A proline flanked by an aspartate and a glutamate stands out at this site on a MmcQ/YjbR family DNA-binding protein from a Chloroflexota bacterium. It lies in a helix, while most of the surrounding site is made of loops rich in acidic residues. The binder is a nanobody (VHH), numbered sequentially along its chain rather than by an antibody scheme. All structures and binding effects described here are computed, not measured.

Target sequence: MPEFTHDPEMEPVLDNLMAGMPHVTKGKMFGYPGYKVNGKLAVGLFDVGLTAKVGAEKAQEVIGQPGVQAFEPMPGRVWKDWVHIVEDNLDDYAKHRALYEFAVQYVAENG

Starting nanobody: DVQLQASGGGSVQAGGSLRLSCVASQNISDIKFIGWYRQVPGSQRERVALITKRRIIIAGSVEGRFTISRDNAKNSIYLQMNNLKPEDSAVYYCRAVLNEVYWGQGTQVTVSS

Predicted complex (target, then binder):
């Protein structure tokens, strides 16, 4: 099982971003804060930023955009359905709202 | 608890350099996140540079000018600040994350034009 860490400063950032999202419930991703849809993780904290499950097709489309990286929780192990979002300024995480919304919808439809 | 002692601030002309030091009270190899933040009066603290278990992160505003390094034997991290600009003037704070977040006292950096 991968060992996940997160920076505590990101929890209020995530909570504010998800506060208006329908059908989400705050829970944990490997013991760290995250938001679930139908009991399945959609968006969570990881390292210095956030992860979002968007599916492999969407992930391939957005990886490489500013602030959006492949999600590699273990060296050499890319989780193809997920992206890792990292920004220098906490206010800039709101720029990726469409991805968080997409993740919630994706997980609601595909689990 | 982790205590953090920051030092190395001062006044310098634009284009100059300073090196900040932060000494931790315990092994920095056990610290999940350790690095530097800065704050101008009336503004929020902003992350400048960070060492995690996975990577080193430098804020885009200082990339190419600032570097962060560690010396595990001395339980210390350093911020080398080159080509300083007046907008780099701030109080710089060392921050560490283990089970909780710990802050050092600030050290003032003043860059005159």
């Amino acid at each position: 099982m991968p060992e996940f860490t997160h920076d505590p400063e990101m929890e209020p950032v995530l909570d504010n971003l998800m506060a208006g999202m329908p059908h989400v419930t705050k829970g944990k991703m490997f013991g760290y804060p995250g938001y679930k849809v139908n009991g399945k993780l959609a968006v969570g904290l990881f390292d210095v930023g956030l992860t979002a499950k968007v599916g492999a097709e969407k992930a391939q489309e957005v990886i490489g955009q500013p602030g959006v990286q492949a999600f590699e929780p273990m060296p050499g192990r890319v989780w193809k359905d997920w992206v890792h979002i990292v920004e220098d300024n906490l206010d800039d995480y709101a720029k990726h709202r469409a991805l968080y919304e997409f993740a919630v919808q994706y997980v609601a439809e595909n689990g | 608890d982790v205590q953090l002692q920051a030092s190395g601030g001062g006044s310098v002309q634009a284009g100059g350099s300073l090196r900040l030091s932060c000494v931790a009270s315990q092994n920095i190899s056990d610290i999940k996140f350790i690095g530097w933040y800065r704050q101008v009066p009336g503004s929020q603290r902003e992350r400048v540079a960070l060492i995690t278990k996975r990577r080193i992160i430098i804020a885009g505003s200082v990339e190419g000018r600032f570097t962060i390094s560690r010396d595990n034997a001395k339980n210390s991290i350093y911020l080398q600040m080159n080509n300083l600009k007046p907008e780099d003037s701030a109080v710089y704070y060392c921050r560490a994350v283990l089970n909780e977040v710990y802050w050092g006292q600030g050290t003032q950096v003043t860059v005159s034009s």

In the starting model, the nanobody's CDR3 meets that proline, P8, and the adjacent D7. CDR1 lies between the target loops carrying D7 and D47, CDR2 covers the target around F46 and V48, and framework residues reach the target's E9, E87 and D88. Each design is made from, and compared with, the parent sequence, meaning the best one so far.

Replacing I57 in CDR2 and R95 in CDR3 together, as I57L and R95T, is predicted to weaken binding greatly. In the parent sequence, I57 rests against target V48 and R95 forms a salt bridge with target D7. Leucine keeps the hydrophobic character, whereas threonine gives up the charge, but the design has no reliable pose and the two effects cannot be separated.

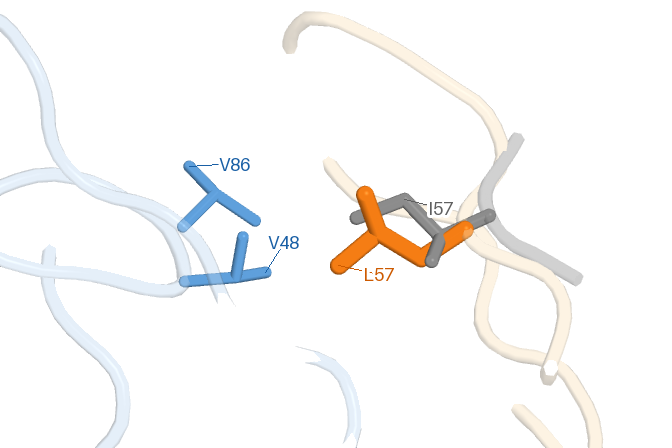
I57L is overlaid on the parent pose beside target V48 and V86, with the old side chain gray, the new one orange and target residues blue. Throughout, dashed lines are the polar contacts of just the one model drawn; a bond that most other predictions lack is treated as absent in the text.

R54A, in CDR2, is computed to be unfavorable. The arginine lies against target F46 and P73 and hydrogen-bonds to the backbone of E72 and P73. The alanine design cannot be placed with confidence, and a methyl group may simply be too small to cover this surface.

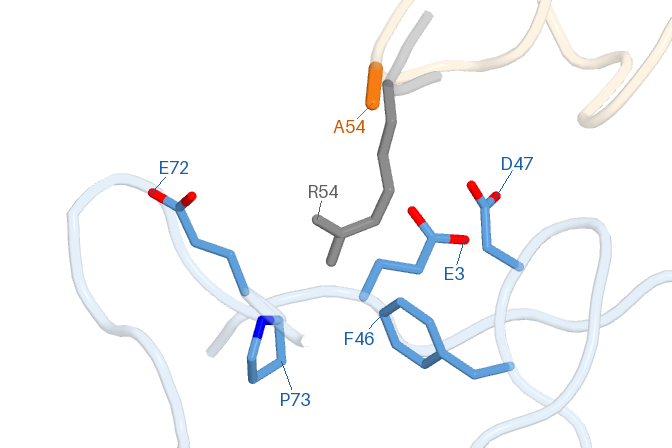
R54A is shown with target F46, D47, E72 and P73.

With I58V in CDR2 and V97Y in CDR3, the modelled interaction gets weaker. I58 only grazes target D88, while V97 sits against target P8. A tyrosine ring could be too bulky beside the proline, although the new pose is uncertain and either replacement may contribute.

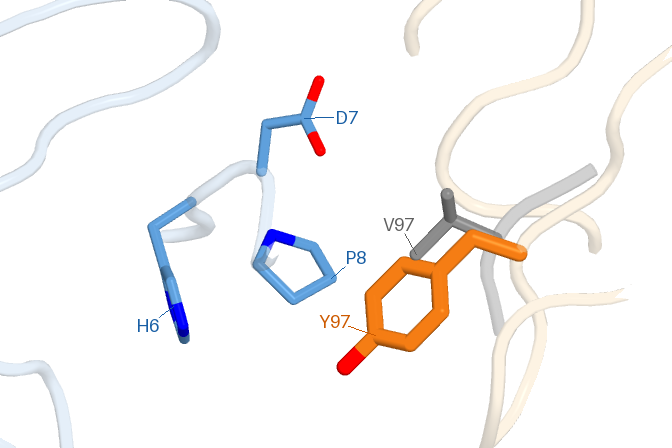
V97Y is shown beside target H6, D7 and P8.

The CDR1 replacement F33T is predicted to weaken binding. The phenylalanine ring spans two target loops, touching T5, H6 and D7 on one and D47 and V48 on the other. No dependable pose emerges with threonine, whose short, more polar side chain probably leaves much of that space empty.

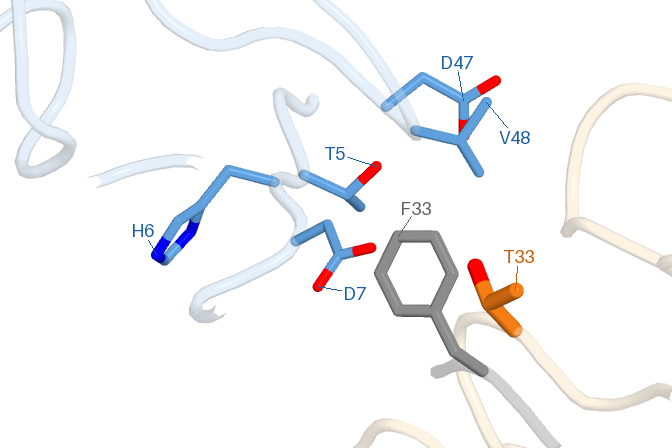
F33T appears among target T5, H6, D7, D47 and V48.

V97S, in CDR3, is computed to be unfavorable. Valine offers its methyl groups to the nonpolar ring of target P8. The serine design has no clear placement, but a smaller side chain ending in a hydroxyl would plausibly make a poorer partner for proline.

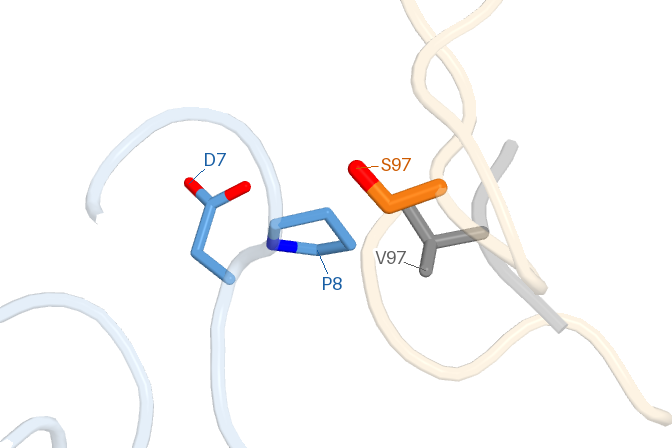
V97S is shown next to target D7 and P8.

Combining F33M in CDR1 with V101I in CDR3 is predicted to strengthen binding. Methionine keeps the contacts with target H6, D7 and D47 but gives up T5 and V48. Isoleucine, one carbon larger than valine, stays on target P8 and also reaches E9. Elsewhere, the binder's T52 gains a hydrogen bond to target D47. A flexible methionine may let the loops settle differently, or the added bulk at 101 may help; neither replacement is tested alone.

This design becomes the parent sequence. In its model, binder R95 pairs with target E9 as well as D7.

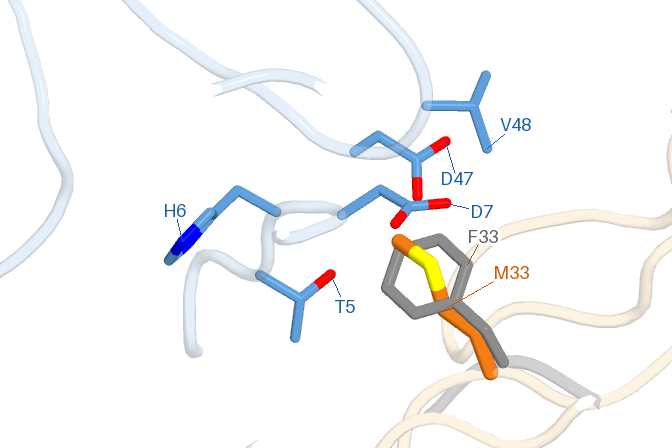
F33M is shown with target T5, H6, D7, D47 and V48.

When I57R in CDR2 is paired with R95K in CDR3, the modelled interaction gets much weaker. The first replacement puts a charge where isoleucine meets the hydrophobic target V48. The second keeps a positive charge but loses the broad guanidinium group that bridges target D7 and E9. Either could be costly, and there is no trustworthy pose to help distinguish them.

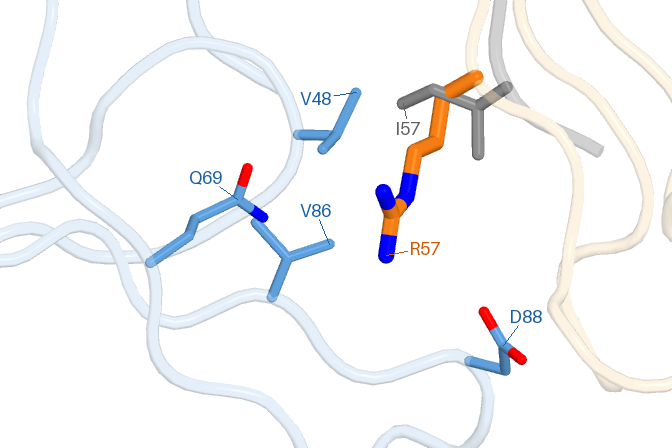
I57R appears with target V48, Q69, V86 and D88.

M33K, in CDR1, is computed to be highly unfavorable. Methionine fits against target H6, D7 and D47, and the lysine design finds no convincing pose. The nearby aspartates might seem to invite a positive charge, but the result suggests that this position serves for nonpolar packing, where stripping water from a lysine would be expensive.

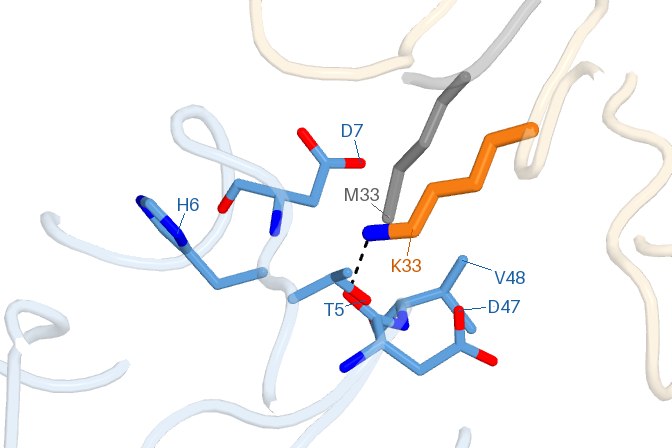
M33K is shown among target T5, H6, D7, D47 and V48.

The CDR2 replacement R55W is predicted to weaken binding sharply. Arginine makes a salt bridge with target D47 and hydrogen bonds to target Q69 and H84. Tryptophan only leans on D47, and the binder's neighboring R54 loses its own contact with that aspartate. The large, rigid ring may crowd the loop and disturb how it sits on the target.

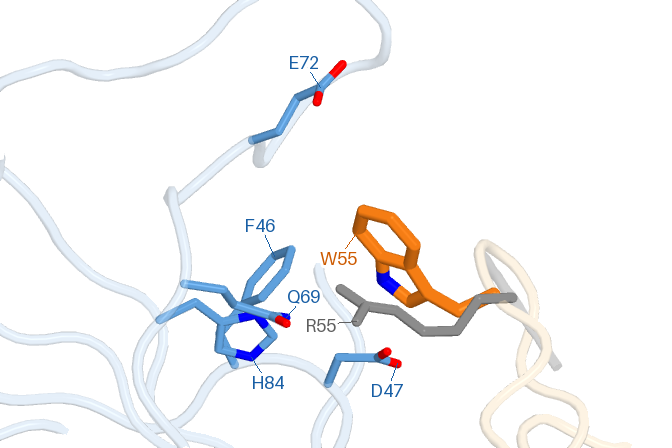
R55W is shown with target F46, D47, Q69, E72 and H84.

With T52K, in CDR2, the modelled interaction gets far weaker. Threonine sits directly against target D47 and hydrogen-bonds to it. Lysine could in principle pair with an aspartate, but this design yields no reliable pose. Its side chain is probably too long for a gap that threonine already spans.

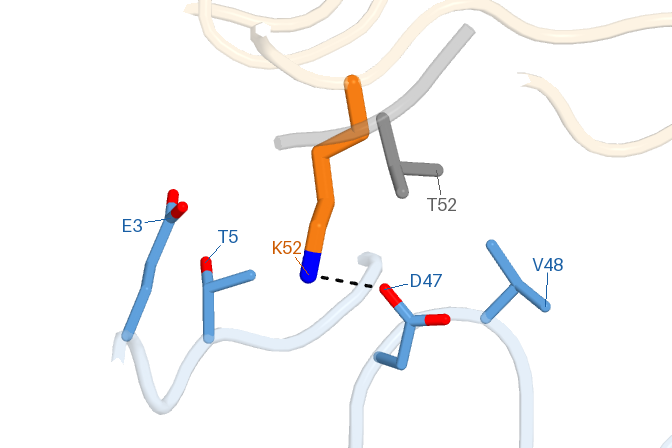
T52K appears beside target E3, T5, D47 and V48.

R95H, in CDR3, is computed to be strongly unfavorable. Here the arginine that bridges target D7 and E9 is the only residue changed, and the nanobody can no longer be placed with confidence. Histidine is shorter and mostly uncharged at neutral pH, so it likely lacks both the reach and the charge to engage these carboxylates.

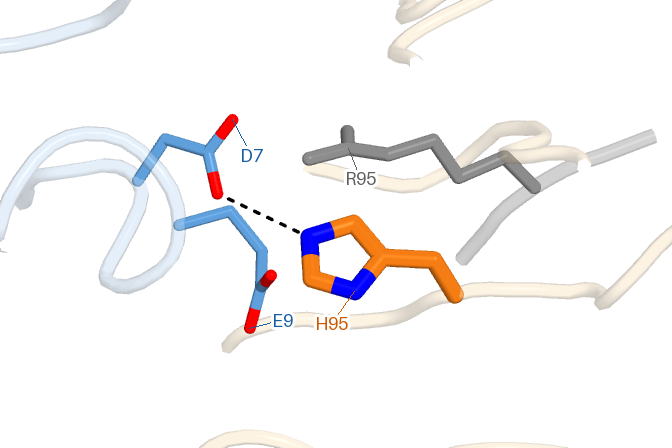
R95H is shown with target D7 and E9.

A design carrying I57V in CDR2 and R95Y in CDR3 is predicted to weaken binding greatly. Valine trims the side chain that touches target V48, and tyrosine cannot form arginine's salt bridges with target D7 and E9. The pose is unresolved. Given the histidine result, losing R95 could be enough to explain the outcome, which leaves the effect of I57V unknown.

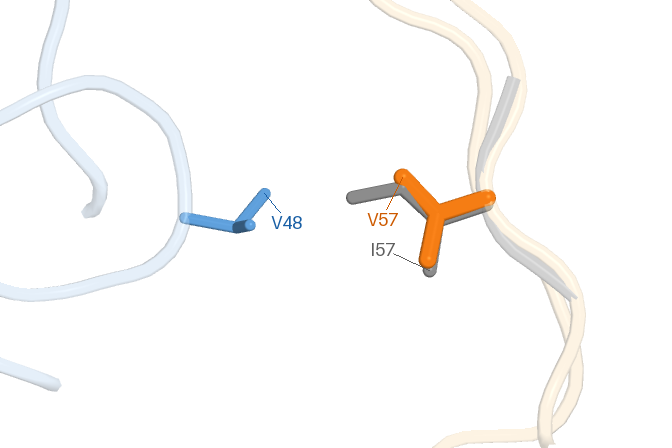
I57V is overlaid on the parent pose next to target V48.

R95N on its own makes the modelled interaction much weaker. Asparagine can donate hydrogen bonds, but it is neutral and far shorter than the arginine that reaches target D7 and E9. No credible pose is found, suggesting that polarity alone is insufficient at this CDR3 position.

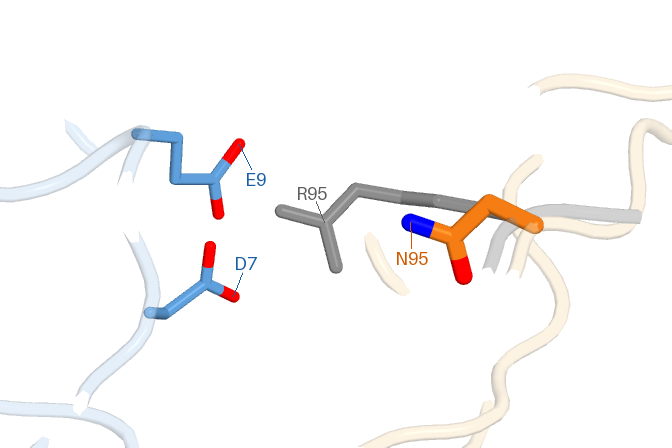
R95N is overlaid on the parent pose with target D7 and E9.

R54I, in CDR2, is computed to be favorable. Isoleucine retains the packing against target F46 and D47, while giving up arginine's contact with target P73 and its hydrogen bonds to the E72 and P73 backbone. Taken with the alanine result, this suggests that nonpolar bulk beside F46 matters more than those hydrogen bonds. R54I joins F33M and V101I in the parent sequence.

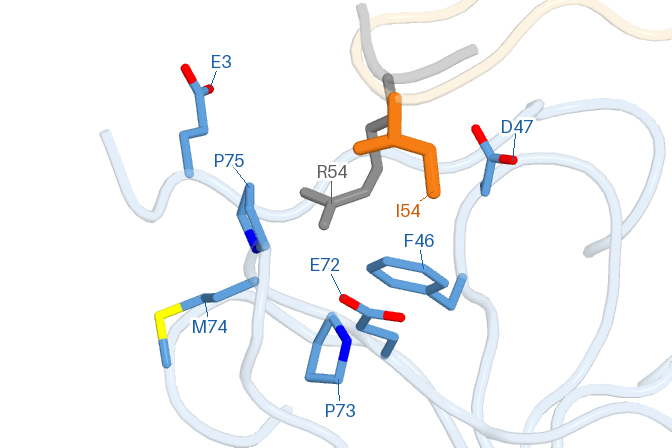
R54I is shown with target F46, D47, E72 and P73.

Applied to this updated parent sequence, R95N is predicted to weaken binding severely. R95 still pairs with target D7 and E9 in the parent model, and the asparagine design again has no dependable placement. The change in CDR2 apparently does not make up for the loss of this charge in CDR3.

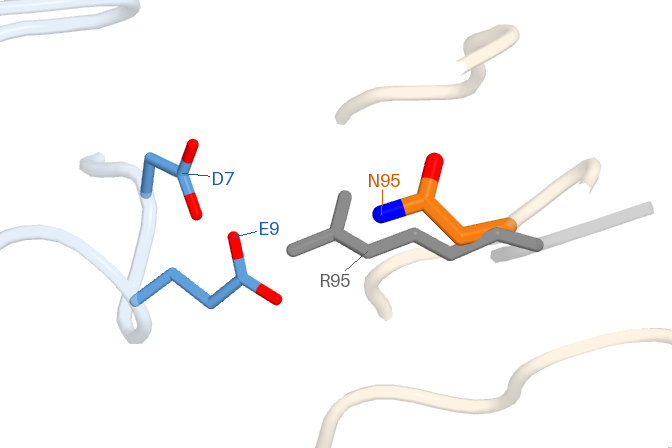
R95N appears beside target D7 and E9.

With R55G, in CDR2, the modelled interaction gets stronger. Arginine's salt bridge with target D47 and hydrogen bonds to target Q69 and H84 disappear, and glycine makes no lasting contact of its own. Elsewhere, the binder's framework R47 gains a contact with target V48, while binder K32 loses a salt bridge with target E3.

These contacts do not readily explain the gain. One possibility, consistent with the tryptophan result, is that less bulk and more backbone freedom let CDR2 sit more comfortably. R55G is carried forward into the parent sequence.

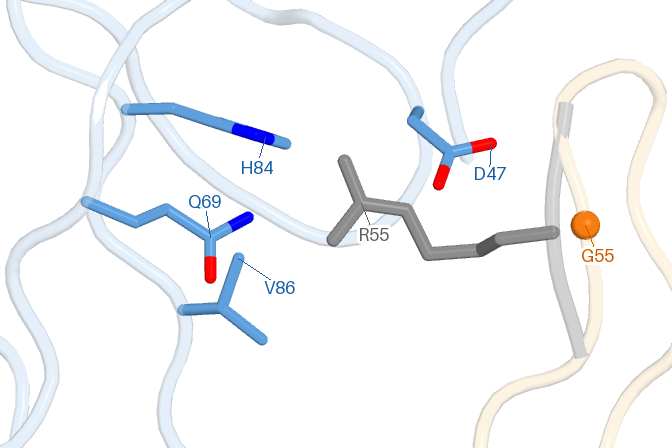
R55G is shown with target D47, Q69, H84 and V86.

In the parent sequence that now includes G55, R95N is computed to be highly unfavorable. The salt bridges with target D7 and E9 are lost, and the nanobody adopts a different pose in which N95 hydrogen-bonds to target D88. That bond belongs to another arrangement altogether, and the shift suggests that arginine helps set the nanobody's orientation.

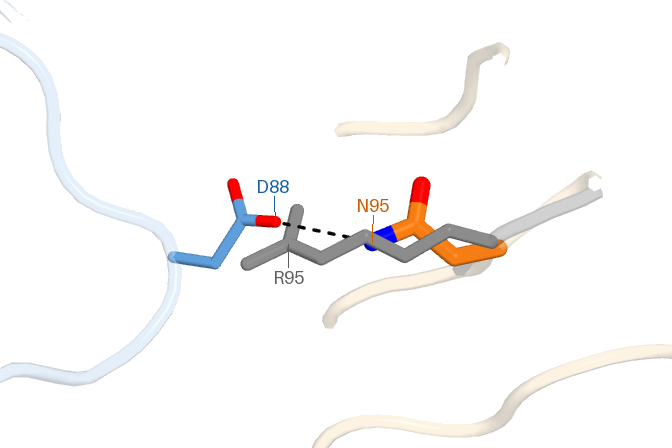
R95N is shown near target D88, with the parent nanobody overlaid on the new pose.

The CDR3 replacement V97H is predicted to weaken binding greatly. Histidine still touches target P8, as valine does, but the binder's framework Y37 loses its hydrogen bond to target E9. The larger, more polar ring may shift the fit against the helix. Together with the serine and tyrosine designs, this points to a preference for a compact hydrophobic residue at 97.

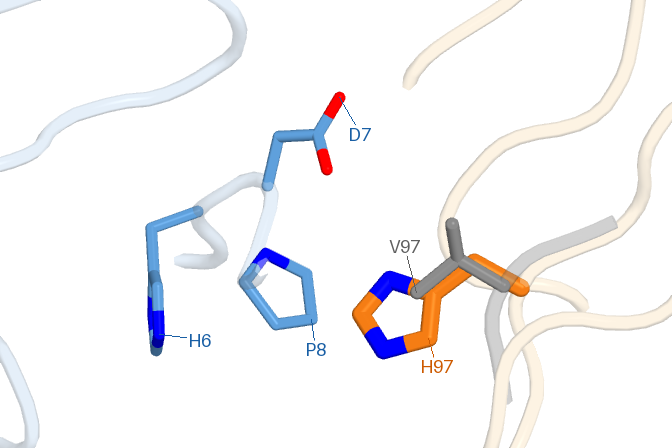
V97H appears with target H6, D7 and P8.

The best design overall carries F33M, R54I, R55G and V101I. Its modelled interaction is much stronger than that of the starting nanobody, and its interface is predicted with confidence.

Final nanobody: DVQLQASGGGSVQAGGSLRLSCVASQNISDIKMIGWYRQVPGSQRERVALITKIGIIIAGSVEGRFTISRDNAKNSIYLQMNNLKPEDSAVYYCRAVLNEIYWGQGTQVTVSS

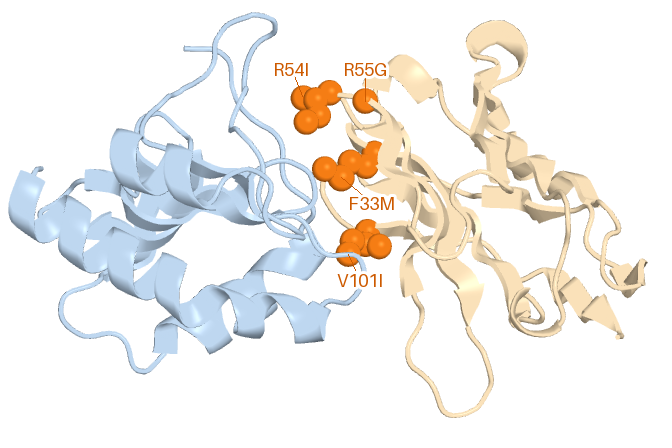
The final complex is shown with the target in pale blue, the nanobody in pale orange and the side chains that differ from the start as orange spheres.

For the acidic parts of this target, the predictions favor precisely placed partners. The clearest is arginine at binder position 95, bridging target D7 and E9: every design that replaces it is computed to be far less favorable. At 52, they favor a short hydrogen-bonding threonine against target D47. The modelled interface also uses the framework, with binder Y37 bonding to target E9, binder R47 to target D88 and the E87 backbone, and the binder's G60 backbone to target D88, although these positions are never varied.

Around these polar contacts, the predictions favor medium-sized hydrophobic side chains: isoleucine at binder position 54 against target F46 and D47, valine at 97 against target P8, and, as a pair, methionine at 33 between the target loops and isoleucine at 101 against target P8 and E9. Binder I57 covers target V48, but its tolerance is unknown because it changes only alongside R95. At 55, glycine is favored despite having no stable contact. The choices predicted to weaken binding, and so to avoid, are lysine at 33 or 52 despite the nearby aspartates, small side chains at 33, 54 or 97, bulky rings at 55 or 97, and the loss of arginine at 95.